# A minibinder against a STAS domain-containing protein

The starting design was a 94-residue minibinder that laid its second and third helices against a largely helical surface of its target, a STAS domain-containing protein.

Target sequence: MTDAPVRIAEADGQHAVLAFSGDLDAPALVVLEELLLDPRLREPRAWTLEMSGLDHIDLACAYALLRTVTRAPEPVALTIRGARPAVHRTLRQAGLDTVAAFTA

Starting design: SYLELLLAPEDPEKWTLRETAIHIDIVGLILLHVKRATGDPDIKERILKLRLEIASFLSEIFKKIDSDDPEILKKFTEKYLELRQKAIDIVAEA

This is the structural model for those sequences.
């Protein structure tokens, strides 16, 4: 079975971790949008996007992350962890640097 | 209703690519909500296929997001209208 390019690795009432791997290409937008509606993401106010396994992200997927966080009914403290240089550039192009703390 | 939202008057021939992206993104979100509400597996499958077309379209828009080339704008407006009509057809049957 091929692993999904994004999954909820951890979620409790305070913190959620979304793990990214492989390529988040344009078709992956469908999977990402549905995952972002998962009830487990409704309560946590701090999200970590673990991206050390991510090789590529389409700009449309990066924009979907920005849109989700900026339209959240309550503020989300967003941390992006492990983004490699090419992924980091795409996330910045989408504007994620305005809403997320980037860490190694 | 979702159908009423899809049928709202629009003037797509005047849109920039950023505006086209915003509007097709809304169409995609409407389809996602209809998918979650319907119990009909054939409707669900048609929605999945159309959302994949929309995702591909969004990716193409973002590659050219700052263009003001009239041929590019016209091509993308025509594609928007095609995808919107497909969404209308599905939602009307749902």
């Amino acid at each position: 079975m091929t692993d999904a390019p994004v999954r909820i690795a951890e979620a409790d009432g305070q913190h959620a971790v979304l793990a990214f791997s492989g390529d988040l290409d344009a078709p992956a937008l469908v999977v990402l949008e549905e995952l972002l509606l998962d009830p487990r993401l409704r309560e946590p106010r701090a999200w970590t996007l673990e991206m050390s396994g991510l090789d590529h992200i389409d700009l449309a997927c990066a924009y979907a992350l920005l849109r989700t966080v900026t339209r959240a009914p309550e503020p989300v403290a967003l941390t992006i962890r492990g983004a490699r240089p090419a992924v980091h550039r795409t996330l910045r192009q989408a504007g994620l640097d305005t809403v997320a703390a980037f860490t190694a | 209703s979702y159908l009423e939202l899809l049928l709202a008057p629009e003037d797509p021939e005047k849109w920039t690519l950023r505006e086209t992206a915003i509007h097709i993104d809304i169409v995609g979100l409407i389809l996602l909500h209809v998918k979650r509400a319907t119990g009909d597996p054939d409707i669900k499958e048609r929605i999945l296929k159309l959302r994949l077309e929309i995702a591909s379209f969004l990716s193409e828009i973002f590659k050219k997001i700052d263009s003001d080339d009239p041929e590019i704008l016209k091509k993308f407006t025509e594609k928007y209208l095609e995808l919107r009509q497909k969404a209308i057809d599905i939602v009307a049957e749902a």

From helix 2, binder Asp25 and Lys35 formed salt bridges with target Arg67 and Glu34, respectively, while Leu32 and Arg36 rested against target Leu37. From helix 3, binder Arg51 paired with target Glu33 and Glu34, Ser59 hydrogen-bonded to target Asp58, and Leu52, Ala55 and Phe62 met mostly nonpolar side chains.

All structures and effects described here came from computed predictions and comparisons between them, and none was measured. Each mutant was made from, and compared with, the best design so far, called the template.

## The acidic patch and the margins of the interface

Changing binder Lys35 to Glu and Ser56 to Asp was strongly disfavored by the calculation. The salt bridge to target Glu34 disappeared, and binder Arg36 lost its packing against target Leu37. Position 56, on helix 3, only grazed target Ala26 before and after. An acid near the target's glutamates may have been repelled, but the effects of the two edits could not be separated.

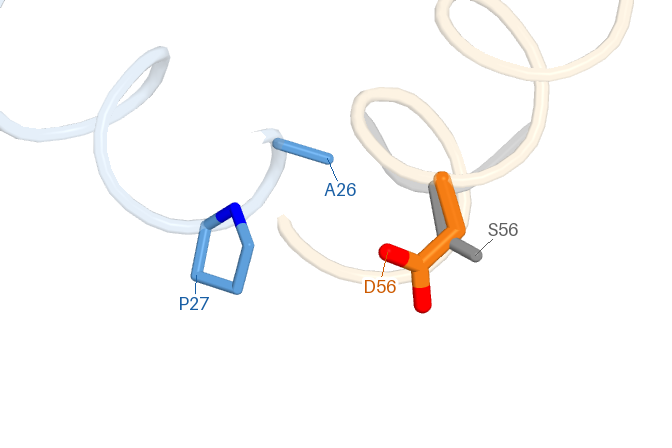
Binder Ser56 to Asp near target Ala26 and Pro27, with the old side chain gray, the new one orange and target residues blue. Dashes in these pictures mark polar contacts in a single prediction; the discussion ignores those that don't recur across predictions.

The edit of binder His23 to Gln, on helix 2, was predicted to be harmless. Neither side chain kept a steady contact with the target, which may explain the tolerance. Binder Leu29 gained packing against target Arg67 without evident benefit, and the template was kept.

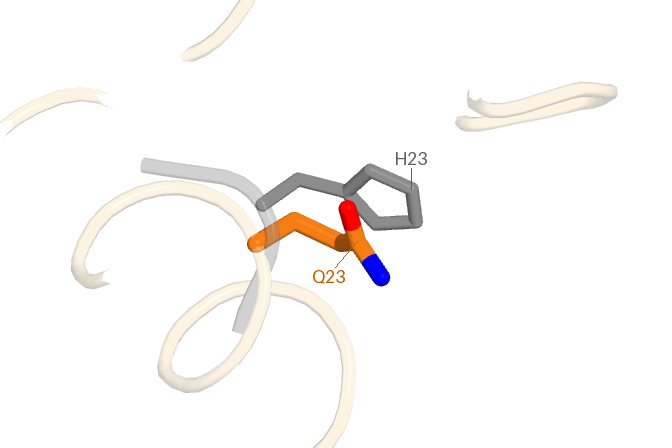
Binder His23 to Gln, with no target residue near enough to be drawn.

Together, binder Leu48 to His and Ser56 to Gly, both on helix 3, were predicted to boost binding. Position 48 still only brushed target Val30, as position 56 did target Ala26, so the contacts did not explain the gain. Both edits were carried into the new template.

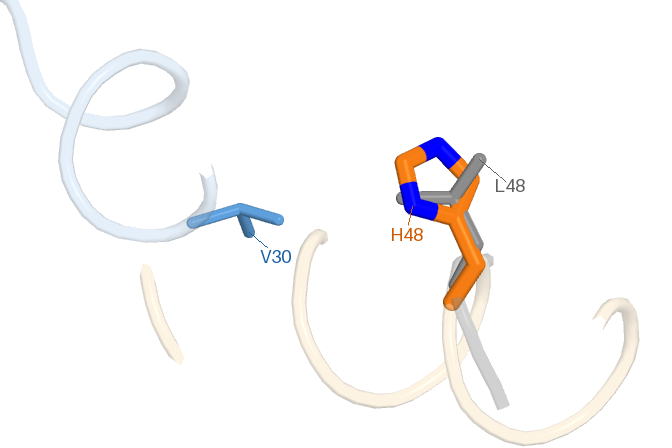
Binder Leu48 to His beside target Val30.

The mutant combining binder Lys35 to Asn with Arg51 to Ala was predicted to destabilize the complex greatly. Arg51 had formed salt bridges with target Glu33 and Glu34 and a hydrogen bond to the backbone of Val30. Alanine kept only the packing against Val30, while binder Asn35 scarcely reached target Glu34. Leaving this acidic patch without either positive partner probably accounted for the loss.

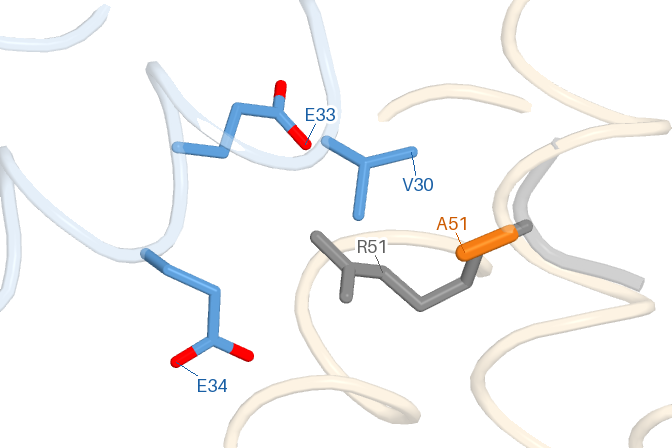
Binder Arg51 to Ala with target Val30, Glu33 and Glu34.

## The nonpolar surface from target Pro27 to Tyr63

Editing binder His48 to Val and Phe62 to Trp was predicted to be very harmful. Valine lost the faint contact with target Val30, while tryptophan lay against target Leu59, Ala60 and Tyr63, as phenylalanine had. The larger ring may have fitted less well, though the contacts offered no clear cause.

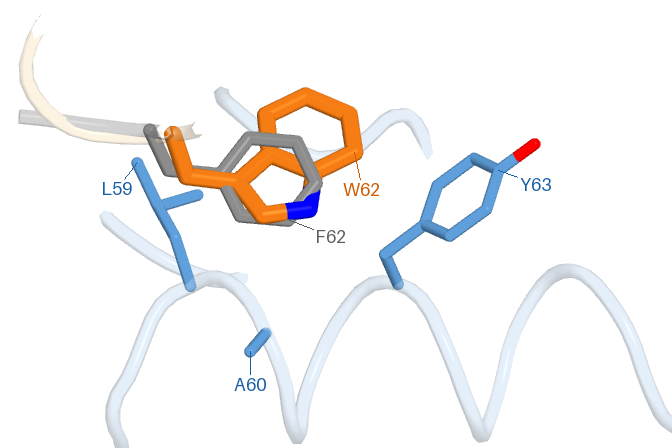
Binder Phe62 to Trp with target Leu59, Ala60 and Tyr63.

The calculation also heavily disfavored binder Leu52 to Ile with Leu58 to Val, both on helix 3. In the template, Leu52 had packed against target Pro27 and Val30, and Leu58 had lightly touched target Leu29 and Ala60. The mutant could not be placed reliably on the target. Both new side chains branch next to the backbone, which suits a helix less well and may have altered the packing.

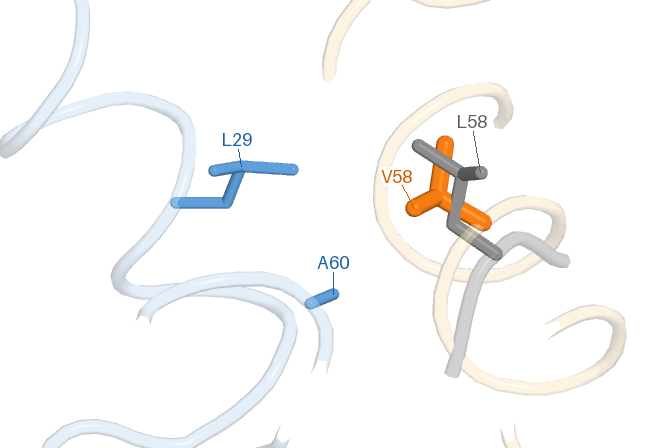
Binder Leu58 to Val near target Leu29 and Ala60.

Binder Leu29 to Ile, on helix 2, paired with Ala55 to Glu, was predicted to diminish binding sharply. The leucine had rested against target Arg67, and the alanine against the target's own Leu29. No trustworthy pose emerged, so the new contacts were unknown. A long, charged side chain would plausibly be a poor substitute for a methyl group facing a leucine, although either edit could have been responsible.

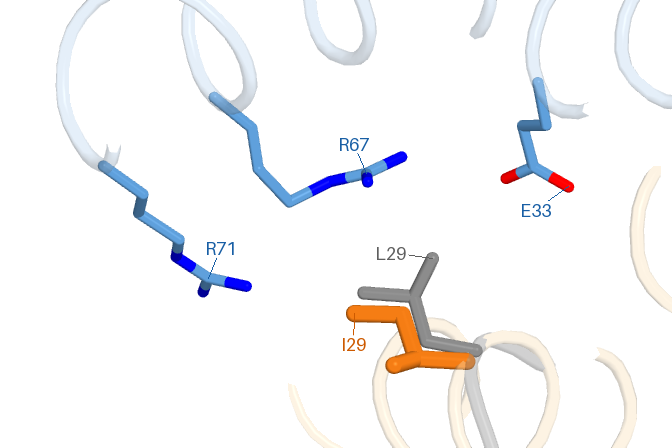
Binder Leu29 to Ile, laid onto the template's pose, with target Glu33, Arg67 and Arg71.

On its own, binder Ala21 to Met on helix 2 was predicted to stabilize the complex. Alanine had made no lasting contact, whereas methionine packed against target Tyr63. Its flexible, sulfur-containing side chain suits aromatic rings and probably extended the nonpolar contact that binder Phe62 already made there. This mutant became the template.

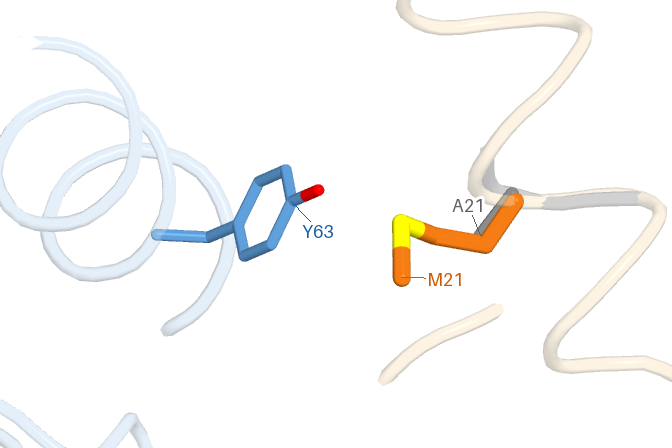
Binder Ala21 to Met beside target Tyr63.

## Around target Glu34 and Tyr63

Replacing binder Lys35 with Ser left predicted binding essentially unchanged, and the edit was not kept. The salt bridge to target Glu34 vanished with nothing in its place. It was apparently dispensable, perhaps because binder Arg51 also paired with that glutamate.

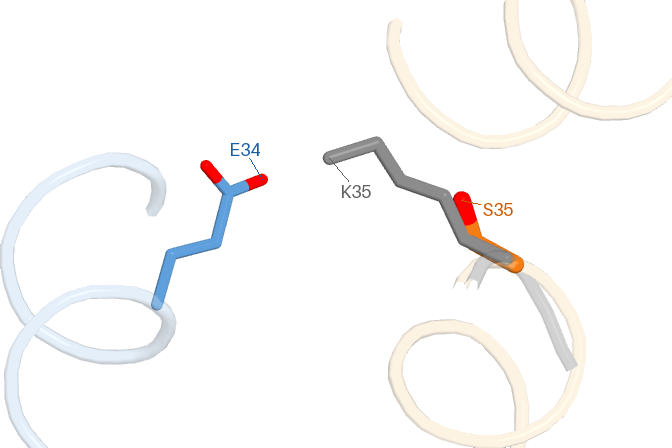
Binder Lys35 to Ser near target Glu34.

A mutant carrying binder Ile22 to Ser, on helix 2, and Phe62 to Ile was strongly disfavored by the calculation. Position 22 had no steady target contact in either form, and Ile62 kept target Leu59 and Tyr63 but lost Ala60. Among other shifts, binder Leu58 gained packing against target Leu29, while binder Leu29 and Arg36 lost theirs against target Arg67 and Leu37. Removing the ring may have changed how the helices sat, or serine may have weakened the binder's fold.

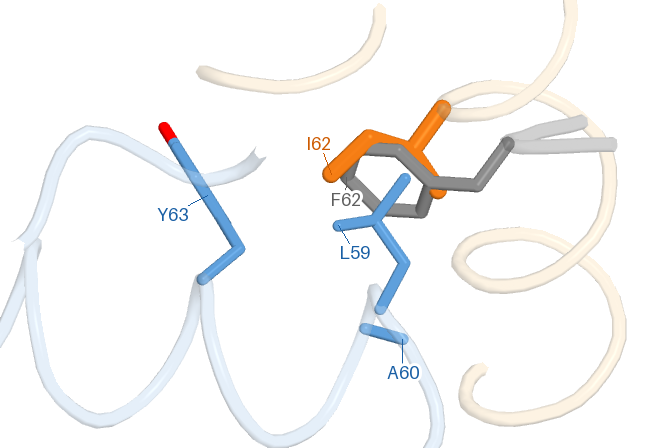
Binder Phe62 to Ile with target Leu59, Ala60 and Tyr63.

The single edit of binder Leu32 to Thr was predicted to be very harmful. Leucine had spanned target Glu33, Glu34 and Leu37, but threonine only skimmed Leu37, and binder Leu29 lost its contact with target Arg67. Even glutamates offer nonpolar carbon atoms for packing, and the shorter, more polar threonine seemed unable to cover them.

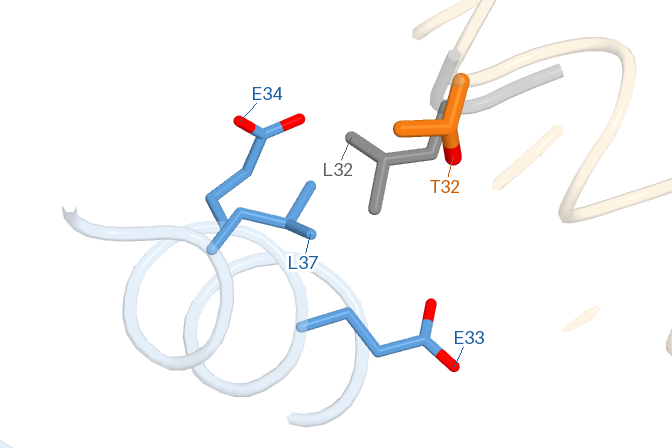
Binder Leu32 to Thr with target Glu33, Glu34 and Leu37.

Changing binder Lys35 to Tyr was predicted to diminish binding greatly. The salt bridge with target Glu34 gave way to a glancing contact. Since serine had lost the same bridge harmlessly, the cost probably came from tyrosine itself, in a way the contacts did not reveal.

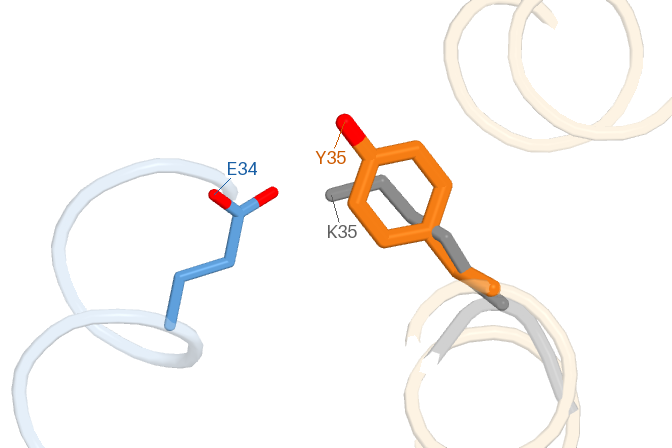
Binder Lys35 to Tyr near target Glu34.

Binder Phe62 to Arg was predicted to destabilize the complex severely. The ring had covered target Leu59, Ala60 and Tyr63, and with arginine the binder's placement became uncertain. This largely nonpolar patch probably could not compensate a charged group for leaving water.

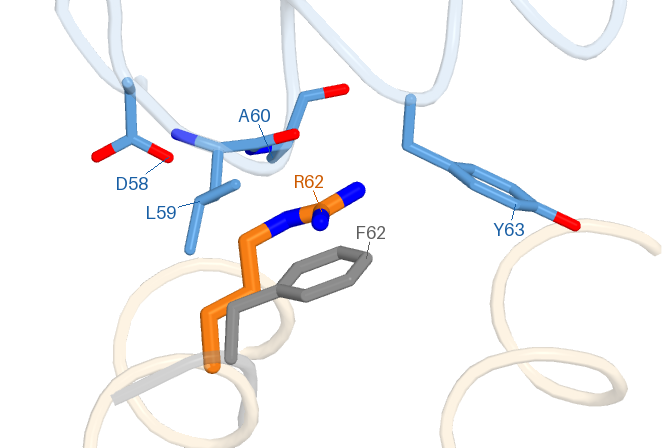
Binder Phe62 to Arg, laid onto the template's pose, with target Asp58, Leu59, Ala60 and Tyr63.

The calculation was indifferent to binder Ile22 to Leu, so the template stood. Leucine just reached target Tyr63, where isoleucine had made no steady contact, but so light a touch apparently added little.

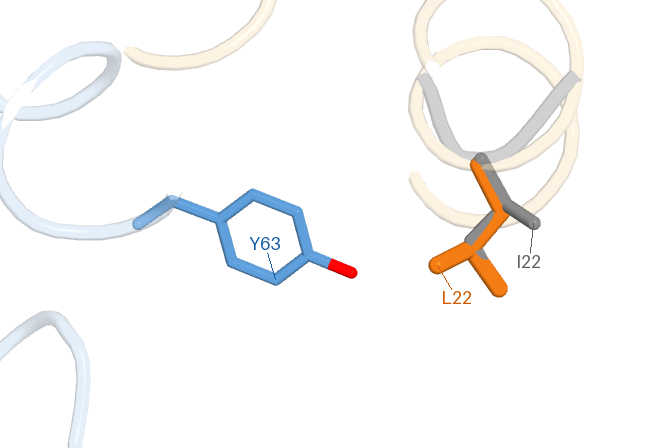
Binder Ile22 to Leu near target Tyr63.

## From target Leu37 back to Pro27

Editing binder Arg36 to Gln was predicted to be harmless, though it was not carried forward. Arginine had packed against target Leu37 while lying near the like charge of target Arg42, and glutamine only grazed target Glu34 and Leu37. Lost packing and relieved repulsion may have cancelled out.

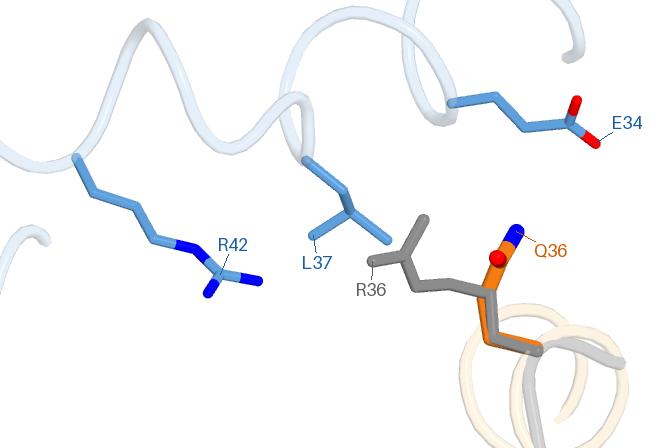
Binder Arg36 to Gln with target Glu34, Leu37 and Arg42.

Binder Lys35 to Trp with Arg36 to Lys was neither favored nor disfavored by the calculation, and the template stayed. Tryptophan exchanged the salt bridge for packing against target Glu34, while Lys36 barely met target Leu37. That packing may have offset the losses, and the result argued against bulk alone as the trouble with tyrosine at position 35.

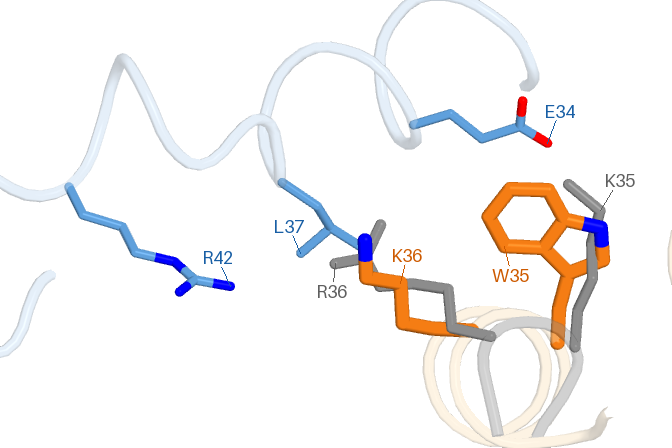
Binder Lys35 to Trp and Arg36 to Lys with target Glu34, Leu37 and Arg42.

Combining binder Leu52 to Thr with Leu58 to Arg was predicted to be highly harmful. No dependable pose remained to compare with the template. Threonine may have covered target Pro27 and Val30 poorly, or arginine may have brought an unwelcome charge near target Leu29 and Ala60.

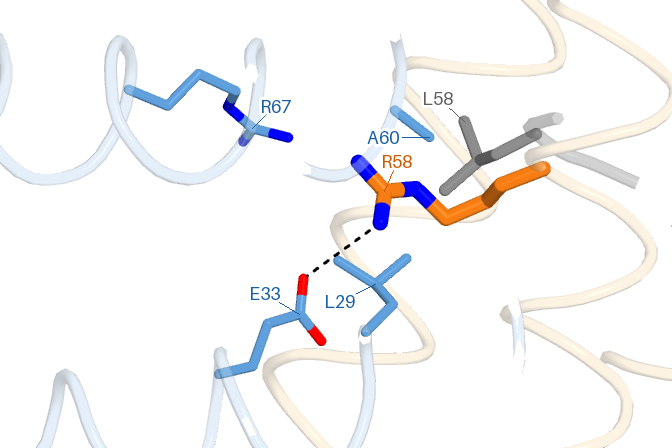
Binder Leu58 to Arg with target Leu29, Glu33, Ala60 and Arg67.

The pairing of binder Leu32 to Ala with Leu52 to Ser was predicted to diminish binding steeply. The leucines had covered target Glu33, Glu34 and Leu37 from helix 2, and target Pro27 and Val30 from helix 3. Shortening both probably stripped packing from each helix, although the mutant's position was too uncertain to confirm this.

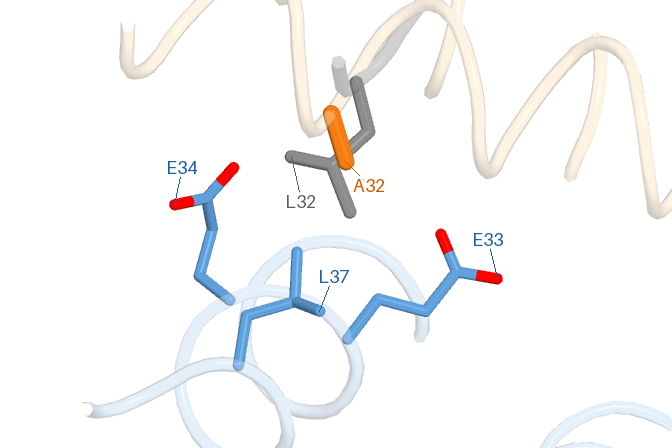
Binder Leu32 to Ala with target Glu33, Glu34 and Leu37.

## The interface as a whole

The best design carried Ala21 to Met, Leu48 to His and Ser56 to Gly, and the calculation favored it strongly over the start, with a confidently predicted interface.

Final design: SYLELLLAPEDPEKWTLRETMIHIDIVGLILLHVKRATGDPDIKERIHKLRLEIAGFLSEIFKKIDSDDPEILKKFTEKYLELRQKAIDIVAEA

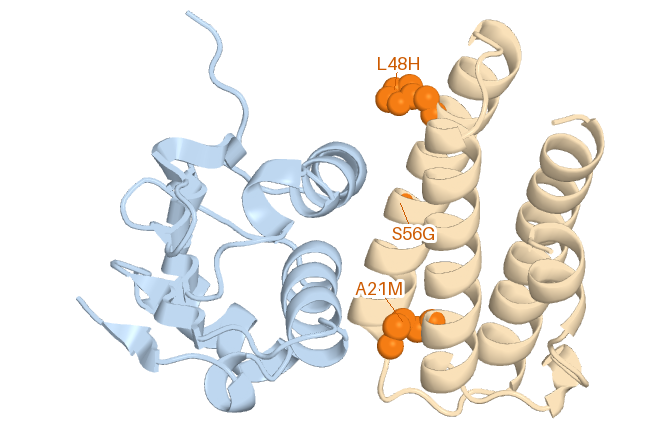
The final complex, with the target pale blue, the binder pale orange and the side chains that differ from the start as orange spheres.

The predictions favored a binder with well-fitted nonpolar side chains on both helices. Single edits gave the clearest support to binder Met21 against target Tyr63, binder Leu32 across target Glu33, Glu34 and Leu37, and binder Phe62 on target Leu59, Ala60 and Tyr63. Paired edits suggested, less firmly, keeping binder Arg51 as a positive partner for the acidic patch, with Leu52 and the small Ala55 against the nonpolar surface beside it. Binder His48 and Gly56 were favored as a pair, for no evident reason.

Binder positions 22, 23, 35 and 36 tolerated some substitutions without gain. What the predictions favored avoiding was a charge at binder position 62, a short polar residue at 32, tyrosine at 35, and the joint loss of the positive side chains facing target Glu33 and Glu34.